Q: The target is copper resistance protein C from Methylococcales, or one domain of it.

Target sequence: MKFNFHKIVLSLVMLSPLMAIHQLHAEGVLLAGQPQDNAVINNFDGKISLSFSGNVSERTPSLLVVDSKGTRVDNKDVTLEIGPRSKLMATTPKLSAGAYVIRYRVVTEDGLIVSGIRRFTIKN

Starting minibinder: DEEDRLDLIELAFDMAEEAKIEGEEEFDYEDILRKNEELEYYKSKFSKEEILKILKRMFEYVFSQ

This is the structural model for those sequences.
Amino acid sequence: MKFNFHKIVLSLVMLSPLMAIHQLHAEGVLLAGQPQDNAVINNFDGKISLSFSGNVSERTPSLLVVDSKGTRVDNKDVTLEIGPRSKLMATTPKLSAGAYVIRYRVVTEDGLIVSGIRRFTIKN
Amino acid sequence: DEEDRLDLIELAFDMAEEAKIEGEEEFDYEDILRKNEELEYYKSKFSKEEILKILKRMFEYVFSQ
Repeated sequence: MKFNFHKIVLSLVMLSPLMAIHQLHAEGVLLAGQPQDNAVINNFDGKISLSFSGNVSERTPSLLVVDSKGTRVDNKDVTLEIGPRSKLMATTPKLSAGAYVIRYRVVTEDGLIVSGIRRFTIKN
Repeated sequence: DEEDRLDLIELAFDMAEEAKIEGEEEFDYEDILRKNEELEYYKSKFSKEEILKILKRMFEYVFSQ
């Protein structure tokens, strides 16, 4: 008999932990941000905020903004608001029309480095 | 063009982050440009000097964090 109720039950239990692991891997990922990725903005207010799905470490958060020439344009004022959904915040001065790249890096509570890139465009 | 420059900036950031994770501390950007095949596309779009400037800037930004 190739099928056994005992073996089928064990297989279903093993699949359940895999689904739970998948949910845990979603923690500490970027959930939301202003500007939104690939956003086109007419009146940029100079405020950047990135929200993460879980707690991140206070250690060495970074956020920088560069223009399309590779020149850094943010105010070097990144801060981290700690909580069940940590928030990385930064500001820029008034920026001219053009394309921009945000580079961010955080460390999760369990020591993983999470970094990424977002783009936005300012139009007049 | 501006889109190609943004793509190059992104590539340079990714290369710098990987280098930082691996604990690298010294860089020969001309050697990087010669060895990295992803950079070949940009040699037809930008001067060698411009690519090296972008590489150096992005690495300096990443490593100053």

Where is the site?

A: Binder helices 1 and 4 lie against a face of strands, including target V66 and R103, and the loop from S68 to R72. All structures and outcomes here are computed, so experiments might disagree.

Q: The first candidate makes L6→I, I9→V and E10→A in helix 1, and Q65→E at the binder's tail. L6 touches target S68, A99 and R119; I9, S68 and G70; E10, I117 and R119; Q65, S62 and L64. Is predicted binding an improvement or a regression?

A: An improvement, making this the working design. The binder shifts, and I6 and V9 reach target V101. A10 gives up a salt bridge to R119, while E65 forms one with R103 and hydrogen-bonds to S62. Better nonpolar fit and charge pairing may both contribute.

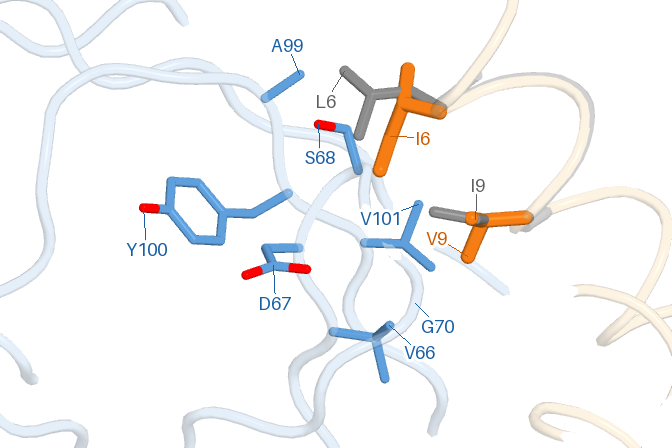
L6→I and I9→V near target V66, S68 and V101, with old side chains gray, new ones orange and target residues blue. Throughout, dashed lines are the polar contacts of just the one model drawn; the text goes by what most predictions agree on, which may be fewer bonds.

Q: Next come L33→V, away from the interface, and R57→K and M58→Q in helix 4. R57 hydrogen-bonds to target K69 and T71; M58 rests on V66 and G70. True or false: predicted binding weakens.

A: True, so the working design stands. K57 keeps T71, but Q58 leaves V66 and hydrogen-bonds to G70's backbone. Lost nonpolar cover may contribute.

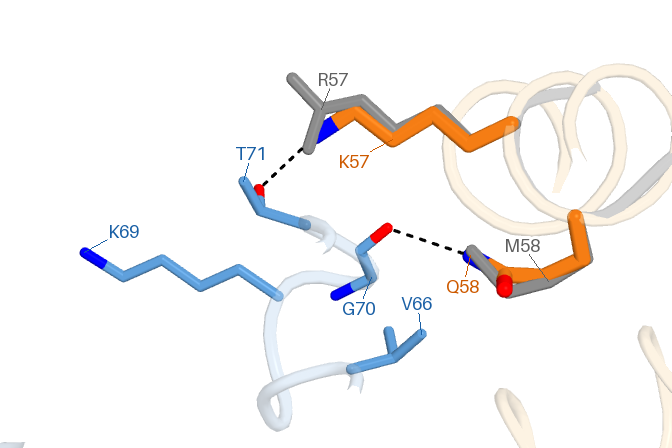
R57→K and M58→Q beside target V66, G70 and T71.

Q: Take R57→K, at that same target loop, with I21→K and I32→V, where neither isoleucine makes steady contact. Should I expect binding to change?

A: No, it is predicted to stay about level, and nothing is kept. K57 hydrogen-bonds to target G70, apparently an adequate substitute.

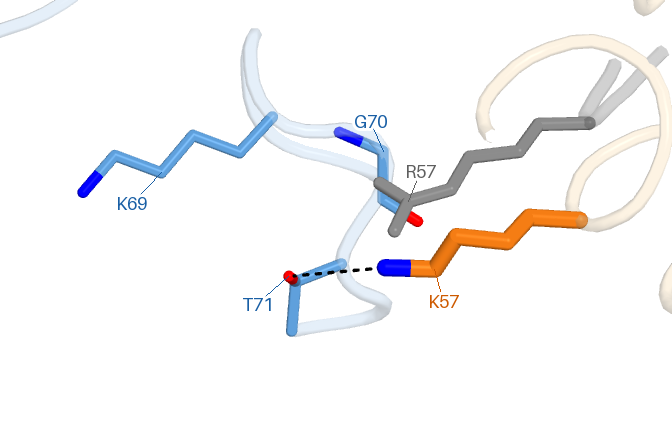
R57→K beside target K69, G70 and T71.

Q: Now E2→Q, R57→F and E65→L. E2 touches target S68, G98 and A99, R57 bonds to K69 and T71, and E65 to S62 and R103. Predicted improvement or regression?

A: A large regression, set aside with no reliable pose. Phenylalanine and leucine cannot make those side-chain bonds, though no single replacement can be blamed.

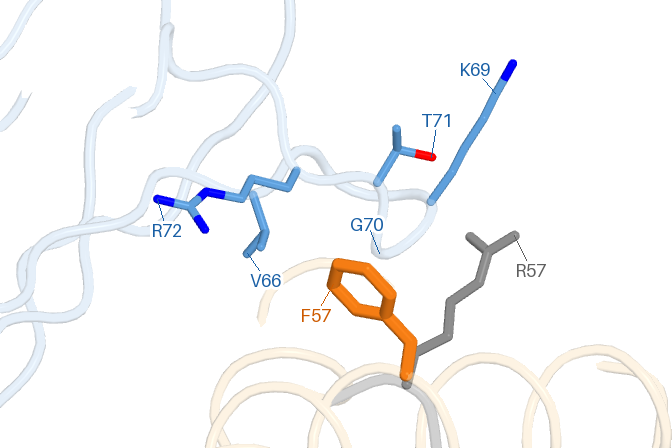
R57→F near target K69, G70 and T71.

Q: Consider I6→V, F13→W and R57→I. I6 touches target S68 and A99 through V101; F13 covers V66, V101, R103 and I117; R57 bonds to the loop. True or false: modelled binding is less tight.

A: True, by far, and the candidate is dropped. Its placement is uncertain, so crowding by tryptophan or lost loop bonds are only guesses.

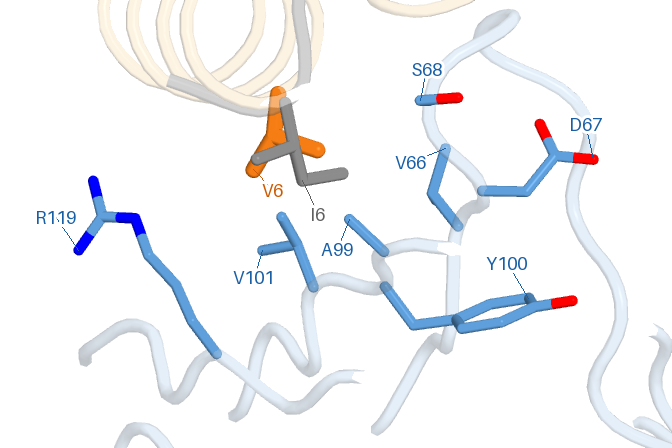
I6→V near target S68, A99 and V101.

Q: D7 in helix 1 forms a salt bridge with target R119. Should I expect D7→S to leave binding intact?

A: Intact, in the prediction, and D7 stays. Serine hydrogen-bonds to R119 while binder E3 picks up a salt bridge there, probably compensating.

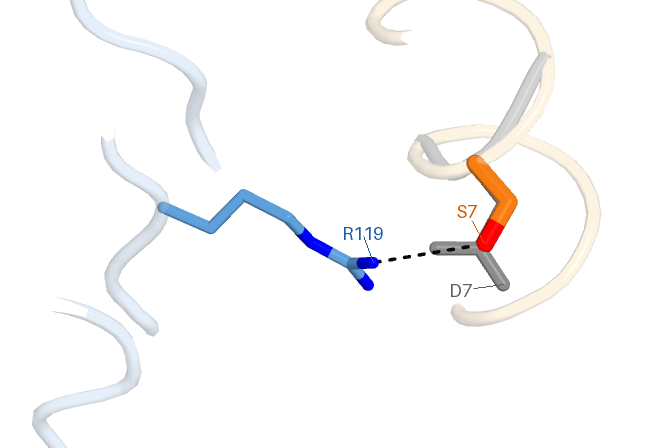
D7→S beside target R119.

Q: E17, further along helix 1, pairs with target R103 and R105 and hydrogen-bonds to S115. Is E17→D a predicted improvement or regression?

A: An improvement, and it joins the working design. The shorter acid keeps the R103 bridge and touches S115, but loses the other bonds, so contacts do not explain the gain.

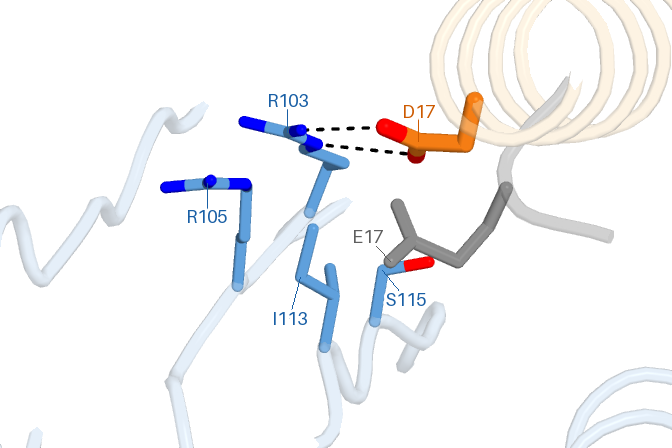
E17→D near target R103, R105 and S115.

Q: Next are I6→R, D7→N, E18→Y and Y61→M. I6 lies against target A99 through V101, D7 pairs with R119, and E18 is free. Y61, in helix 4, covers L64, V66 and R72 and bonds to the loop backbone. True or false: predicted binding weakens.

A: False; it is roughly equal, and none is kept. R6 retains the packing and hydrogen-bonds to target Y100, F120 and T121, perhaps offsetting repulsion from R119. N7 bonds to R119, and M61 still covers V66 and R72.

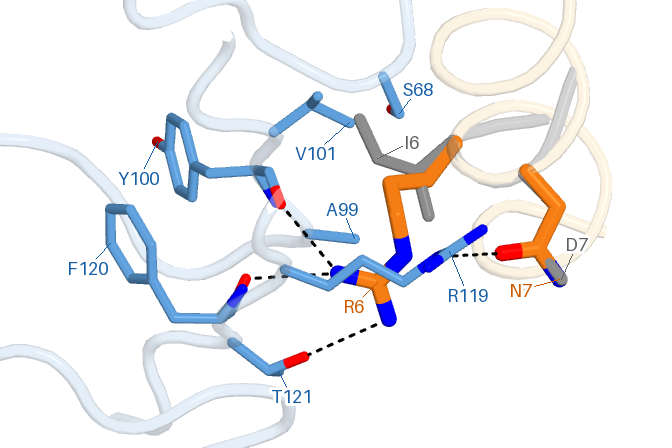
I6→R and D7→N near target Y100, R119 and T121.

Q: What about I6→M, L11→F, F13→Y and D17→E? L11 has no steady partner, I6 and F13 both touch target V101, and D17 pairs with R103. Should I expect a change?

A: Yes, a predicted change much for the worse, so it is discarded. No dependable pose emerges. Tyrosine's hydroxyl might suit F13's largely nonpolar patch poorly, but that is untested alone.

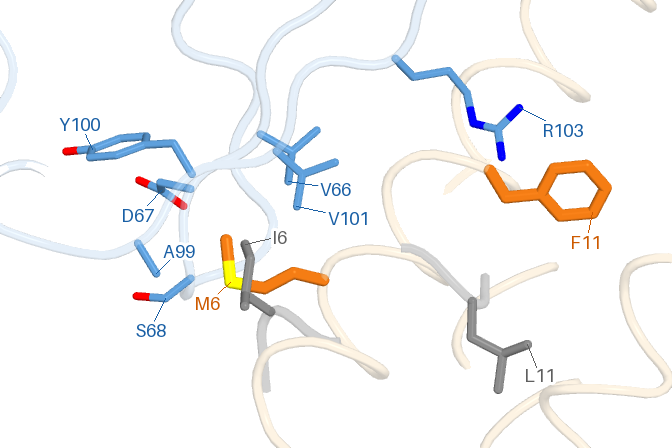
I6→M and L11→F, with target A99, V101 and R103.

Q: Then E2→D, I6→F, I54→L and E65→Q. E2 and I6 touch target S68 and A99, I54 grazes the loop, and E65 pairs with R103. Predicted improvement or regression?

A: A large regression, also dropped. Glutamine cannot form that salt bridge, but without a credible pose the cause stays open.

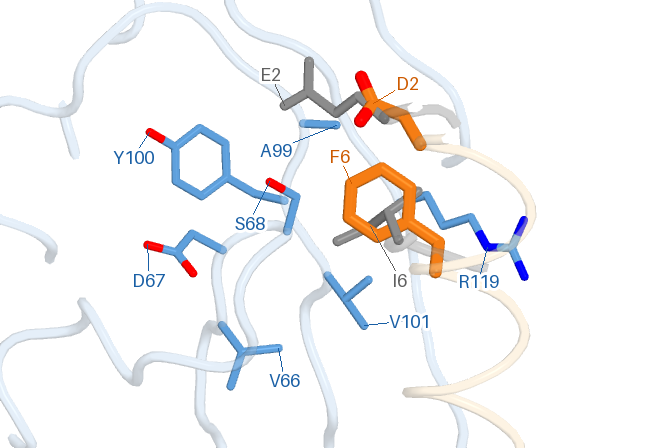
I6→F and E2→D near target S68, A99 and V101.

Q: Now R57→K alone, where arginine touches target G70 and bonds to K69 and T71. True or false: computed binding is less tight.

A: False; it is about equal, and R57 stays. Lysine keeps T71 and moves its backbone bond to G70, suggesting either long donor serves.

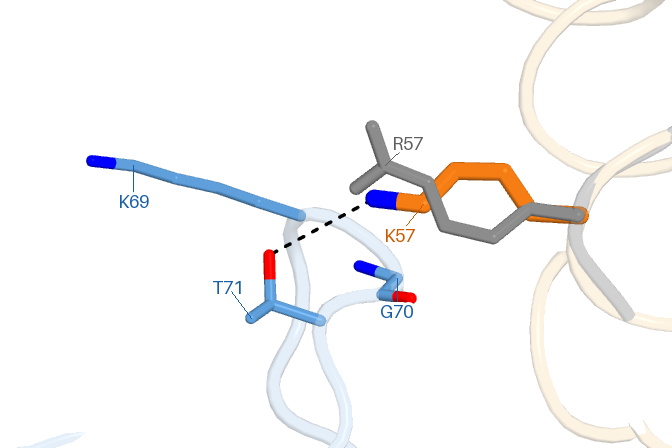
R57→K with target K69, G70 and T71.

Q: V9 in helix 1 nestles against target V66 and V101. Should I expect V9→Q to change binding?

A: Yes, for the worse in the model, so V9 stays. The binder shifts, and glutamine trades both valines for backbone hydrogen bonds to target D67 and G70. These seem poor payment for nonpolar packing.

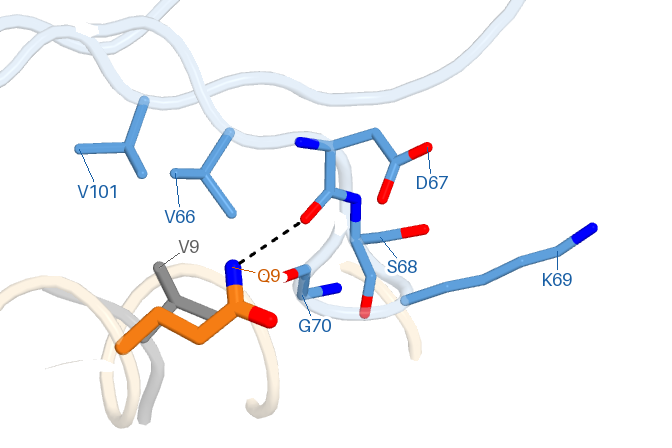
V9→Q among target V66, D67, G70 and V101.

Q: Y61 covers target L64, V66 and R72 and bonds to the G70 and R72 backbone. Is Y61→V a predicted improvement or regression?

A: A large regression, so Y61 remains. Valine touches only R72, and in the shifted pose binder V9 loses target V66 and V101. Valine is probably too short to fill this space.

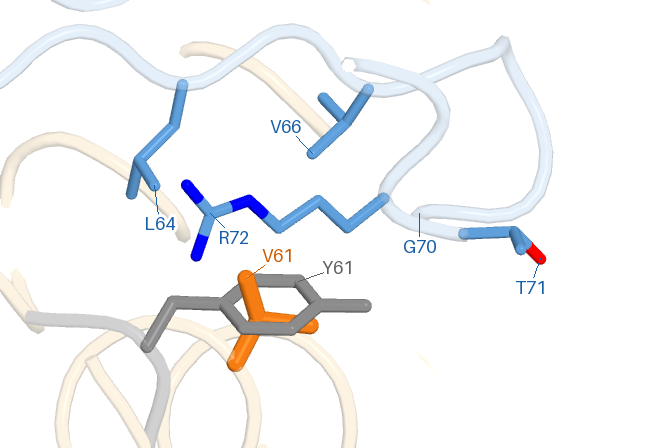
Y61→V near target L64, V66 and R72.

Q: Take V9→G, E18→D and V62→Q. Binder V9 touches target V66 and V101, E18 is free, and V62 brushes target R103. True or false: predicted binding weakens.

A: True, greatly, and the candidate is set aside without a trustworthy pose. Glycine removes a packing side chain and tends to loosen helices, a plausible but unisolated cause.

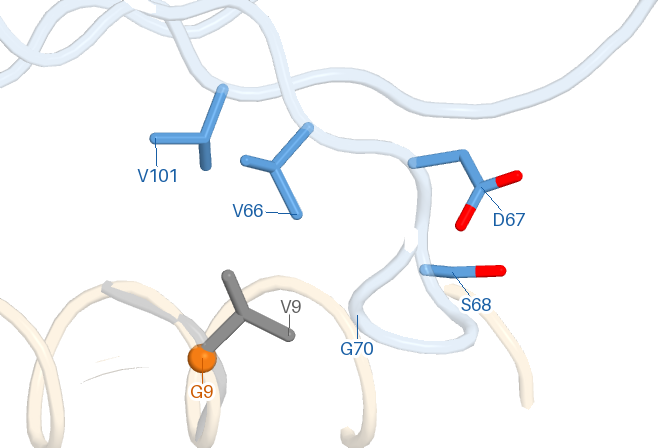
V9→G near target V66 and V101, overlaid on the earlier pose.

Q: Next come D14→K and I21→T in helix 1, and F46→L in a binder loop. D14 grazes target I117; the others lack steady contacts. Should I expect a change?

A: Yes, a predicted change for the better, and all enter the working design. K14 and L46 make no steady contact, but in the shifted pose T21 hydrogen-bonds to target R105 and D17 gains a salt bridge with it. Engaging R105 may explain the benefit.

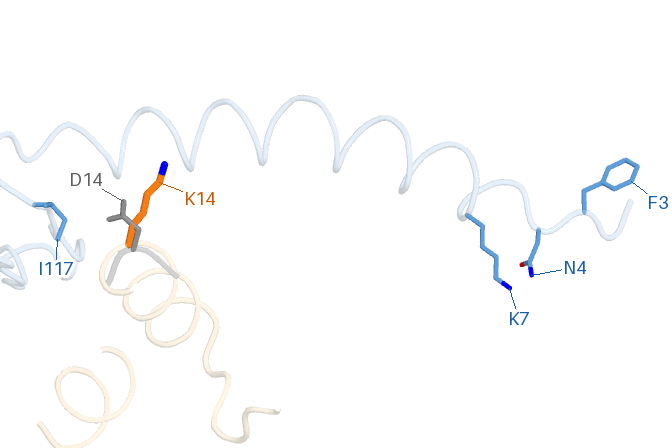
D14→K with target F3, N4, K7 and I117.

Q: Y61 now covers target V66 and R72, still bonding to the loop backbone. Is Y61→F a predicted improvement or regression?

A: Neither; it performs on par, and Y61 stays. Phenylalanine loses the hydrogen bonds but covers both residues, suggesting packing matters more than the hydroxyl.

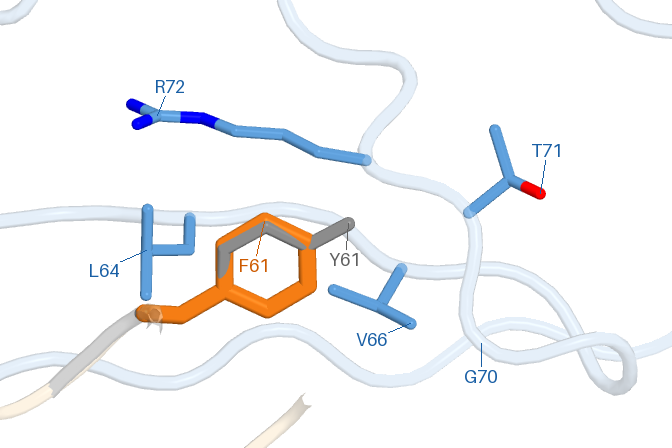
Y61→F near target V66, G70 and R72.

Q: Consider E2→Y, A10→K and D17→T. E2 touches target S68, G98 and A99, A10 touches I117, and D17 pairs with R103 and R105. True or false: modelled binding is less tight.

A: True, by a wide margin, so it is dropped. The binder moves, and none of the new residues holds a steady contact. Removing acids and adding lysine probably suits this arginine-rich face badly.

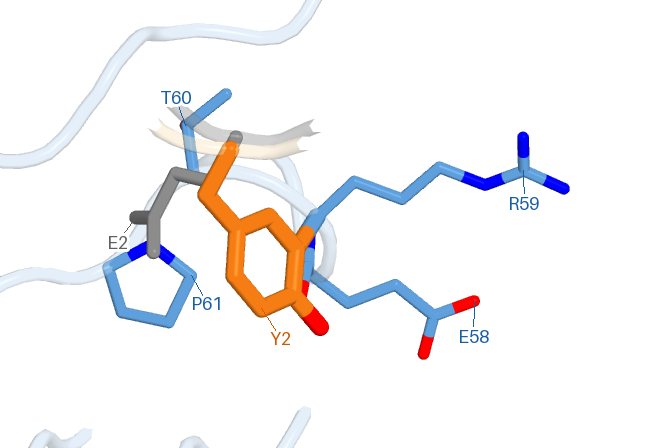
E2→Y with target E58, R59, T60 and P61.

Q: Now R5→K, M58→I, Y61→L and E65→M. R5 bonds to target S68, M58 and Y61 both cover V66, and E65 bonds to S62 and R103. Should I expect a change?

A: Yes, predicted binding worsens, and the working design stands. K5 loses its hydrogen bond, I58 and L61 leave V66, and M65 has no steady partner. Any of these could contribute.

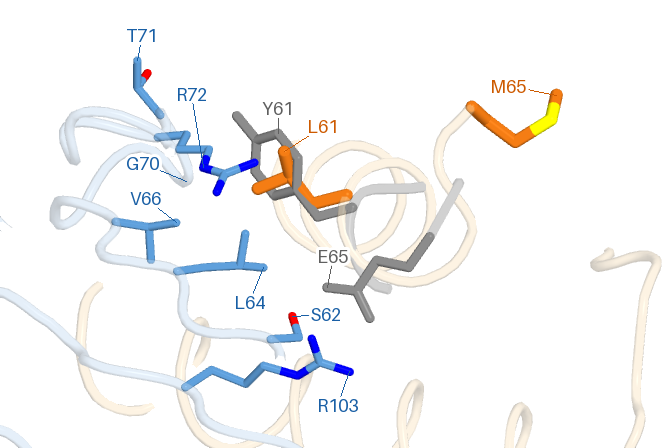
Y61→L and E65→M near target S62, V66, R72 and R103.

Q: Which design comes out best overall?

A: It carries L6→I, I9→V, E10→A, D14→K, E17→D, I21→T, F46→L and Q65→E. It is predicted to bind far better than the start, with a confidently modelled interface.

Final sequence: DEEDRIDLVALAFKMADEAKTEGEEEFDYEDILRKNEELEYYKSKLSKEEILKILKRMFEYVFSE

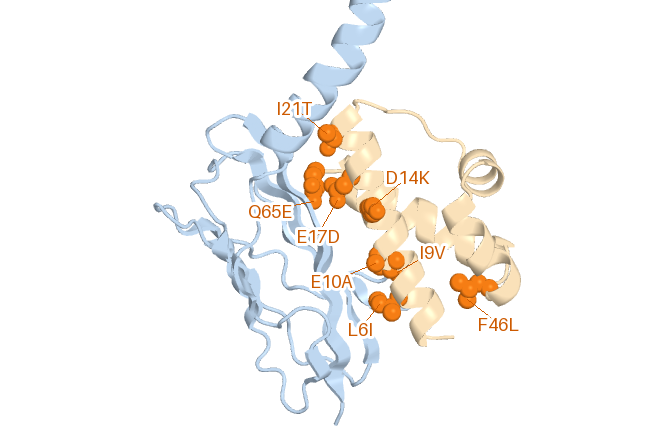
The final complex, with the target pale blue, the binder pale orange and side chains differing from the start as orange spheres.

Q: What does this target want from a binder?

A: The predictions favor nonpolar cover over target V66 and V101, from binder V9, F13 and M58, with I6 alongside. Position 61 needs enough reach to cover V66: tyrosine or phenylalanine serves, as does methionine in one combination.

Around that core, they favor partners for the target's arginines: aspartate at binder 17 for R103 and R105 and, less certainly, glutamate at 65 and threonine at 21. Binder 57 suits arginine or lysine against the loop, while 7 tolerates a neutral polar residue.

They disfavor glutamine at 9 and valine at 61. Glycine at 9, altered rings at 13, nonpolar residues at 57 and loss of the acids at 17 or 65 also look risky, though that evidence comes only from combined replacements.